The target was a putative transcriptional regulator from Clostridia.

Target sequence: MYSKTSEVKKRMQKIRMMSYFIEATQKIIEEQGFENVTIRKVSDIAGYNSATIYNYFENLEHLVFFASMKYLREYSRNLSSYTKGARNSLEKYLNIWSAFCRYSFERPQVFYTIFFDKFSCSLPDIVEQYYEIFSEELGEHKDSTLLMLQKKNIYARNKAILEDCVAEGYIRADDIDAINEMSMLIYQSLLSRVVDGQASYNADEASSKTLEYLKRILISYQVDEKVTRAFEN

Starting binder sequence: SDEKFLEVLMEIIRENYDSKITKGYSEEQKKKFLKRYEEIEKKAKEGDLKALFQLILAYMFTGGKPLAERLKQ

Computed backbone of the complex, before any changes:
Amino acid sequence: MYSKTSEVKKRMQKIRMMSYFIEATQKIIEEQGFENVTIRKVSDIAGYNSATIYNYFENLEHLVFFASMKYLREYSRNLSSYTKGARNSLEKYLNIWSAFCRYSFERPQVFYTIFFDKFSCSLPDIVEQYYEIFSEELGEHKDSTLLMLQKKNIYARNKAILEDCVAEGYIRADDIDAINEMSMLIYQSLLSRVVDGQASYNADEASSKTLEYLKRILISYQVDEKVTRAFEN
Amino acid sequence: SDEKFLEVLMEIIRENYDSKITKGYSEEQKKKFLKRYEEIEKKAKEGDLKALFQLILAYMFTGGKPLAERLKQ
């Protein structure tokens, strides 16, 4: 078998070198926290010159994106405990957001990098390959939650779980894109403010604000006061 | 070398699959994962780059000793 062609060897070396830098980055995250990740520290731990990183990653954010997948898995693996008891699609939607806020505002730099930064366009390929290995984890979820976890980007993820709210008559199909856009713009802004240190509020307050604003959006677009009635119970 | 790299990568995954990589899986789910992992391992040994990338994804969840430290000469 000719498995070791020149192209294969070059790609194998690239993958190997990338793994060394990802490993070093994960070590810093675990031992010191995300705020302490720097090119210099990564290079020192990996045992290479700082310039060598740029042969494999465009910048620190690119490297952090790959190192962050561990935390996306943590969110995904715990999501079923939040959706398990939901009595309807509205409650499921809000429970998913509650989980997402909890995990993302605890590690705002990580989740901003995954979903909103320059390299978030790489997420679809990584998610596809992840579930080829870990396909049993898809079985932890049903219906729209299962679809959501496989979507390309956070906008598509949120739309997938809103579609059940349309199907159950809480909101109109014609409004789903507007609701989705407003919801994501609000969340991205709140997450960005926490990342940049410009927020006057902590992680718990950011989560509460996000959920409050999402509820207001849903009420603004509700059909026959169904959302209002659901919140009264 | 590429062969030593692959050997060490597989050792780390095998040391950590039960306690870390498949943490929280049922015994039935662990058996299914191991069957699929063995196919991925076989393909990676044959030089399949997709399979190699998949091994690295599994490694990323080990939380164990750094791969570079194990590859010291």

Nothing here was measured; every structure and every effect on binding was predicted by computation.

Note on Y25M+F53I+F61M: predicted binding went down sharply relative to the starting binder, which served as the parent. In that parent, Y25 lay against target E136 and hydrogen-bonded to E137, while F53, on helix 3, touched target Q129. Further along that helix, F61 sat among target K70, R73, Y130 and F134. The variant could not be placed reliably on the target. Replacing flat aromatic rings with smaller aliphatic side chains probably cost packing surface, although no single mutation could be blamed. The parent was kept.

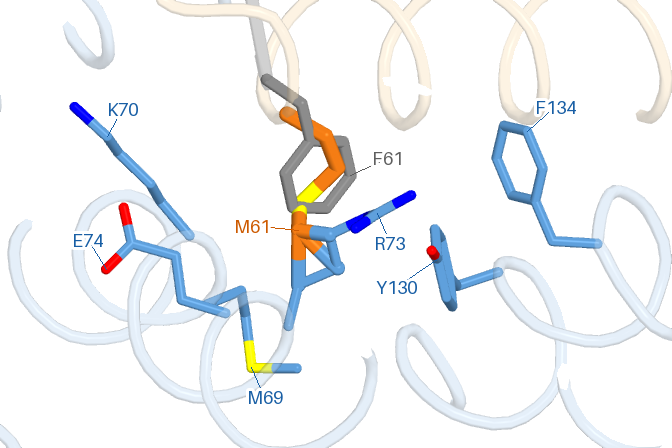
F61M is shown with the old side chain in gray, the new one in orange, and target M69, K70, R73, E74, Y130 and F134 in blue. Dashes in these pictures mark polar contacts in a single prediction; the text counts only contacts that most of the models share.

When Y25F+G63N+L67A was introduced, binding was predicted to weaken greatly, and the parent stayed. Phenylalanine at loop position 25 kept the ring but lacked the hydroxyl suited to bonding with target E137. Alanine shortened L67, which had rested on target Y20 from helix 4. Binder G63 had no stable contact, though glycine can allow loop shapes that other residues resist. With no dependable model of the new complex, any of these could have mattered.

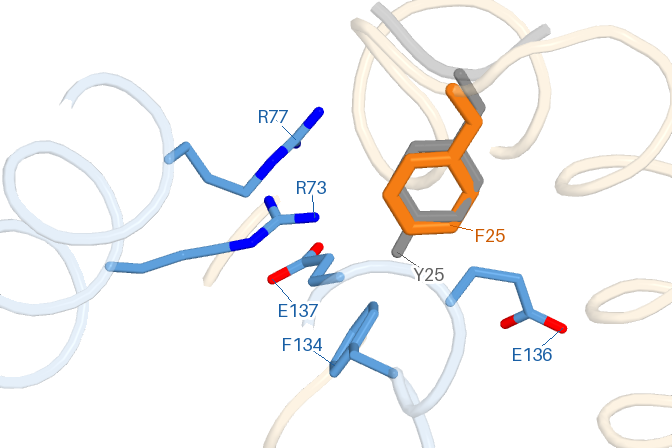
Y25F is superimposed on the parent's pose near target R73, R77, F134, E136 and E137.

For the R36N+I56D+F61E variant, the predicted strength of binding shrank drastically. Binder R36, on helix 2, had hydrogen-bonded to target S135 and the backbone of E132 and I133, and formed a salt bridge with E136. Asparagine had neither its reach nor its charge. The other mutations put carboxylates where I56 had met target I15 and where F61 had met target Y130 and F134. Burying charge against such side chains is usually costly, which may explain why no convincing complex emerged. The variant was dropped.

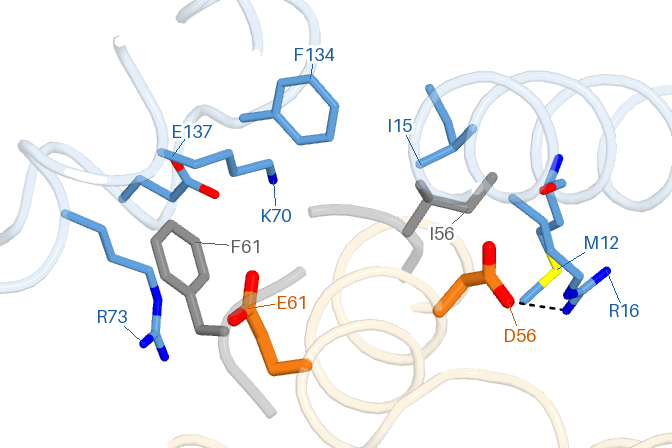
F61E and I56D are shown with target M12, I15, R16, K70, R73, F134 and E137.

Note on D2L+R36Y+L71M: computed binding fell steeply, leaving the parent in place. On helix 1, D2 had touched target M12 and paired with R16; on helix 4, L71 had leaned on target Y20. The variant's position was uncertain, but leucine and tyrosine could not have reproduced the salt bridges of binder D2 and R36. Lost charge pairing was therefore a plausible cause.

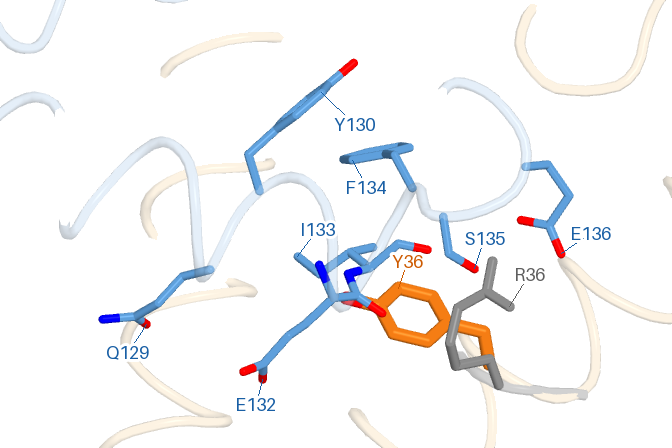
R36Y is overlaid on the parent's pose beside target E132, I133, F134, S135 and E136.

With Q54T+K65R+P66N introduced, binding was expected to stay about the same. On helix 3, the shorter T54 still touched target I133 but lost glutamine's hydrogen bond to E132. In the following loop, K65 had only grazed target E23, whereas R65 lay against target K27. N66 exchanged proline's packing on target E23 for a backbone hydrogen bond to it. Gains and losses may have cancelled, or each may have been small. None of these mutations was retained.

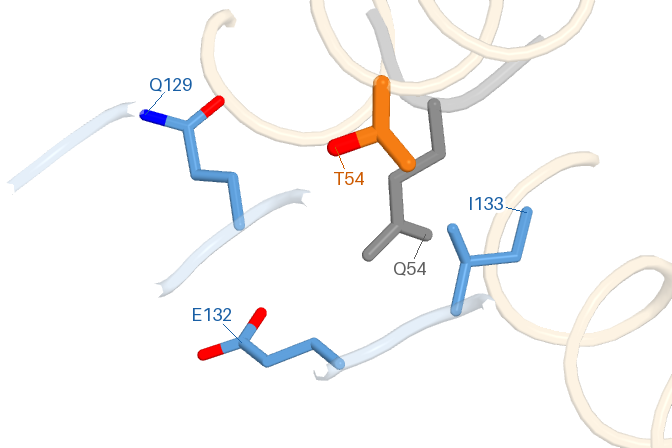
Q54T is shown beside target Q129, E132 and I133.

For the I56L variant, the predicted strength of binding grew greatly. Isoleucine at this helix 3 position had contacted target I15, whereas leucine reached M18, S19 and I22 as well. Elsewhere, binder F5 picked up target I15, binder K50 met target Q129, and binder G47 made a backbone hydrogen bond to target R11.

Because the mutation stood alone, it could take the credit. Leucine is the same size as isoleucine but branches one carbon further from the backbone and is more comfortable in a helix. That shape apparently fitted the largely nonpolar face of the target helix better. The variant became the parent.

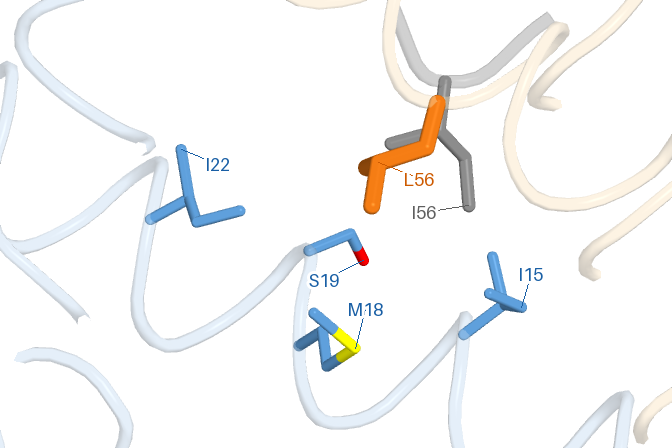
I56L is shown against target I15, M18, S19 and I22.

Note on D2E+L52Y+K65I: modelled binding went down heavily. E2 preserved the salt bridge to target R16 and added contact with Q13, while I65, like the lysine before it, merely brushed target E23. On helix 3, Y52 kept leucine's contacts with target M12 and I15 but lost R11. The contacts that binder F5, G47 and K50 had just acquired disappeared, although others formed, including binder L49 with target V8. The bulky tyrosine may have disturbed the seating of the helix, but it was not tested alone. The I56L parent remained.

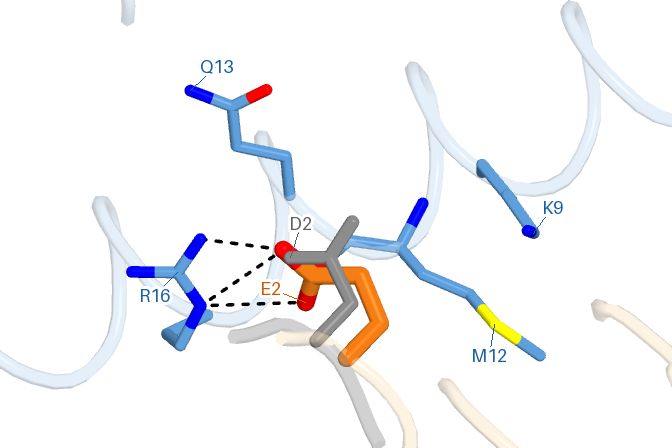
D2E is shown with target K9, M12, Q13 and R16.

When I21D was introduced, binding was predicted to weaken severely. This loop isoleucine had rested on target F134 and made a backbone hydrogen bond to R73. Aspartate might have seemed a natural partner for that arginine, yet it gave no trustworthy bound arrangement. The likely lesson was that covering the target's phenylalanine required a nonpolar side chain. The mutation was discarded.

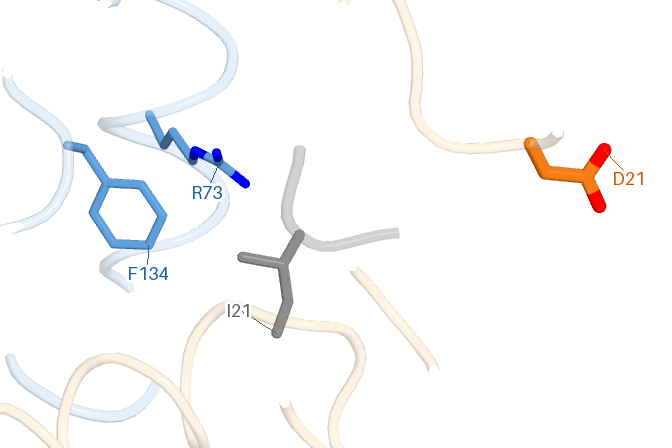
I21D is placed on the parent's pose next to target R73 and F134.

For the Y59R variant, the computed strength of binding persisted at about the parent's level. On helix 3, tyrosine's hydrogen bond to target E23 became a salt bridge. Binder F5 and L67 gained some packing, while binder K50 lost touch with target Q129. A charge pair must pay for shedding water, which may be why it brought no clear advantage. The parent was unchanged.

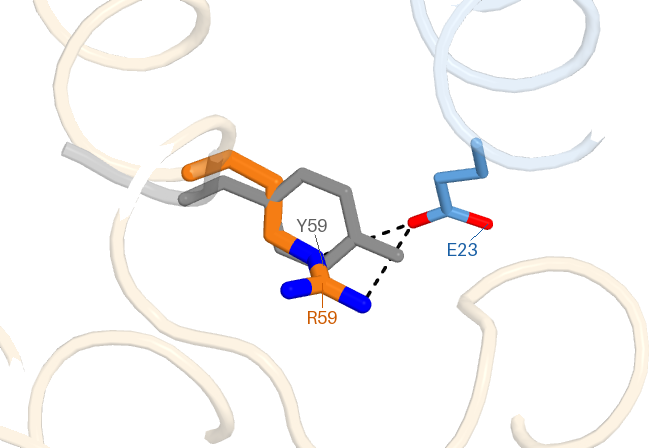
Y59R is shown with target E23.

Note on I21L+M60I+A68I: predicted binding went up. L21 preserved both the packing on target F134 and the backbone bond to R73, consistent with a need for nonpolar character there. On helix 3, I60 kept methionine's contacts with target I22 and F66 and added a backbone hydrogen bond to Q26. On helix 4, I68 retained alanine's interactions with target Y20 and E23 and now also packed against E23.

Binder K20 gained a backbone bond to target R73, while binder I40 lost contact with target I133. Fuller packing around helices 3 and 4 plausibly helped, but the gain belonged to the set, which was carried forward as the new parent.

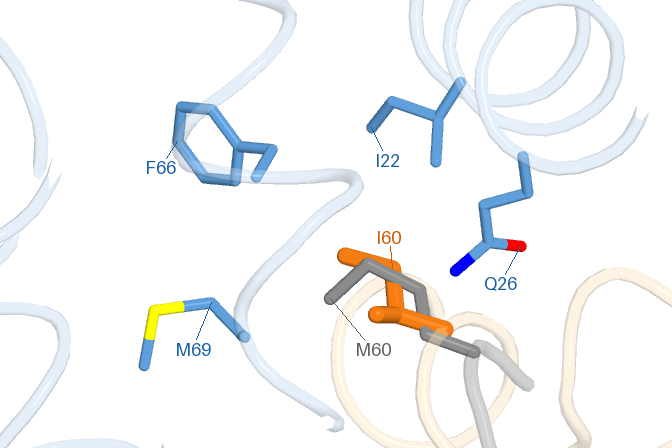
M60I is shown among target I22, Q26, F66 and M69.

Once E3M+K20D+G47E was introduced, binding was expected to weaken greatly. E3, on helix 1, had no persistent partner, but loop residues K20 and G47 had made backbone hydrogen bonds to target R73 and R11, respectively. Although the new acids replaced residues near these arginines, no reliable complex was obtained. A backbone bond depends on loop shape, which these substitutions, especially the loss of glycine, may have altered. The parent was kept.

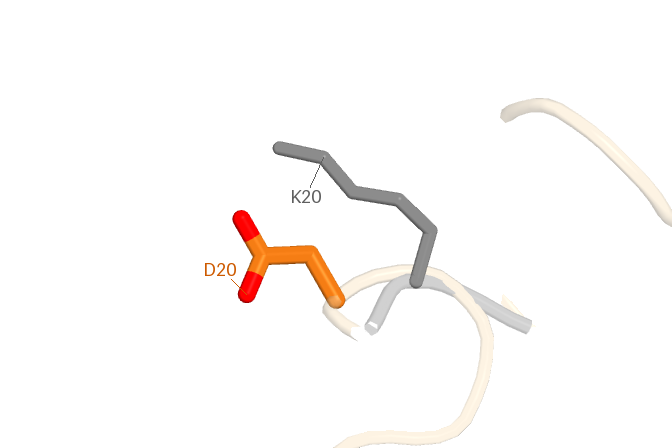
K20D is superimposed on the parent's pose, with no target residue near enough to be drawn.

For the L6V+Y25F+F61S variant, the modelled strength of binding shrank sharply. In the parent, L6 on helix 1 touched target M12, Y25 hydrogen-bonded to target E137, and F61 nestled among target M69, K70, R73, Y130 and F134. The variant had no well-defined placement and was set aside. A small polar serine would presumably have left the phenylalanine's site unfilled, though the shorter valine and the missing tyrosine hydroxyl could also have contributed.

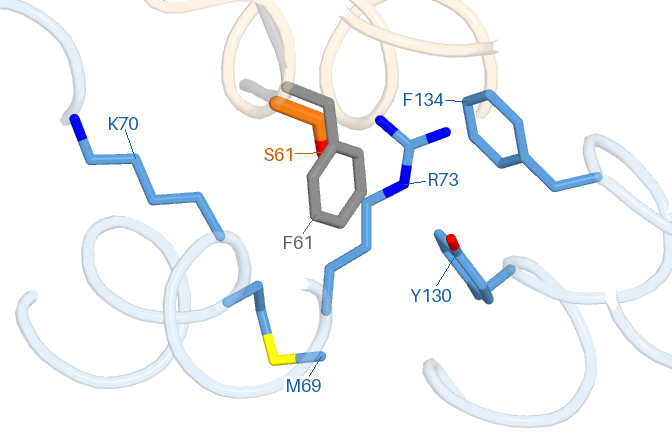
F61S is overlaid on the parent's pose amid target M69, K70, R73, Y130 and F134.

Note on Y59F: predicted binding stayed roughly put. In this parent, Y59 lay against target E23 without the earlier hydrogen bond. Phenylalanine kept that contact and added target S19, while binder I68 reached target I45 and A46. Together with Y59R, this suggested a tolerant position where the hydroxyl was dispensable. Tyrosine was retained.

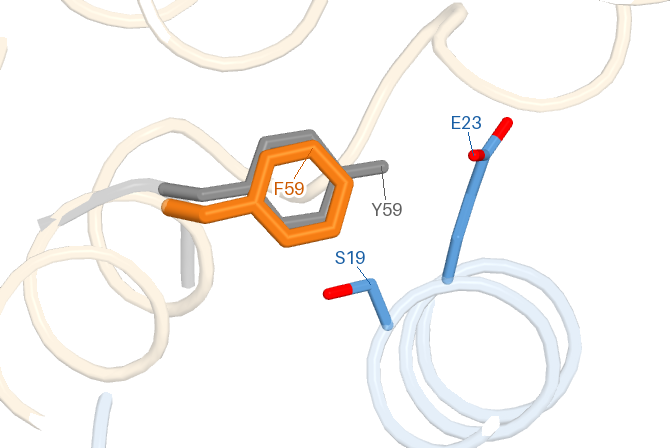
Y59F is shown beside target S19 and E23.

When E3A+Y25M+K45E was introduced, binding was computed to weaken. Binder positions 3 and 45, on helices 1 and 2, made no lasting target contact before or after. Methionine at 25 still touched target E136, but gave up tyrosine's packing on R77 and E137 and its hydrogen bond to E137. That was the most visible explanation, although effects of the altered surface charges could not be excluded. The parent stayed.

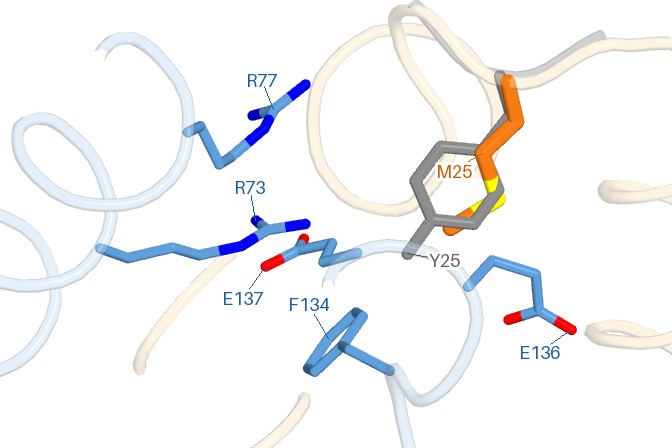
Y25M is shown with target R73, R77, F134, E136 and E137.

For the E3A+F53I+F61Q variant, the expected strength of binding fell a long way. F53 had contacted target F66, P124, I126 and Q129, but the binder shifted, and I53 instead met target I15, F134 and E136. Q61 held none of phenylalanine's contacts around target Y130 and F134, and binder position 3 remained unengaged. As the first variant had also suggested, the two rings seemed to hold helix 3 in register. These mutations were not adopted.

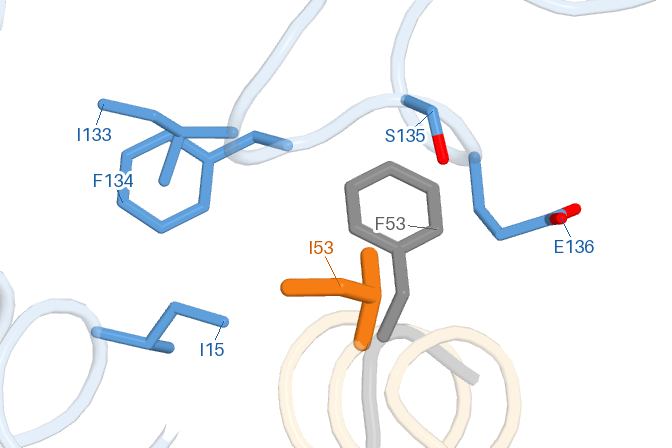
F53I is shown with the parent laid onto the variant's pose, near target I15, I133, F134, S135 and E136.

Note on Y17I+L49E+P66G: predicted binding rose. Loop position 17 had no consistent target contact with either side chain. On helix 3, E49 lay against target R11 as leucine had; its charge may have suited the arginine, but no salt bridge appeared. G66 made a backbone hydrogen bond to target E23, which proline had scarcely reached, although N66 had made such a bond in a variant with no net gain.

Binder Y59, I68 and K72 gained contacts with target S19, I45 and Y48, respectively, while binder F5 lost target S19 and binder I60 lost target Q26 and F66. A more flexible loop may have let helix 4 settle differently, but the contacts did not single out a cause. All three mutations were kept.

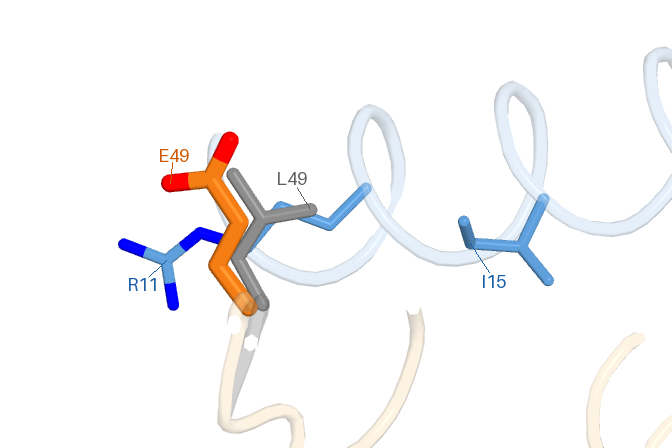
L49E is shown beside target R11 and I15.

That variant was the best overall. It carried Y17I+I21L+L49E+I56L+M60I+P66G+A68I and was predicted to bind far better than the starting binder.

Final binder sequence: SDEKFLEVLMEIIRENIDSKLTKGYSEEQKKKFLKRYEEIEKKAKEGDEKALFQLLLAYIFTGGKGLIERLKQ

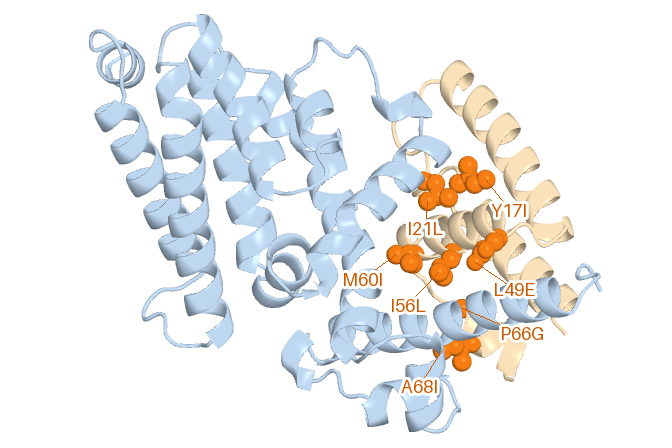
The whole final complex is shown with the target in pale blue, the binder in pale orange, and side chains that differ from the start as orange spheres.

Taken together, the predictions favored a binder with a well-fitted nonpolar face on helix 3. The clearest preference was for leucine at 56, against target I15, M18, S19 and I22. Phenylalanines at 53, near target F66, I126 and Q129, and at 61, near target Y130 and F134, also appeared important, though they were only changed alongside other residues. Beside this core, the predictions favored an aliphatic residue at 21 over target F134, and the better designs all retained tyrosine at 25 for target E137, arginine at 36 for the target stretch from E132 to E136, and an acid at 2 for target R16. Isoleucines at 60 and 68, glutamate at 49 and glycine at 66 were favored as members of groups, while position 59 accepted tyrosine, phenylalanine or arginine.

The predictions argued against aspartate at 21 and, with less certainty about individual causes, against combinations that put acids at 56 or 61, removed the aromatic anchors, enlarged L52, or placed acids at the backbone-bonded loop positions 20 and 47. On this target, preserving close packing was a better guide to predicted binding than adding an opposite charge.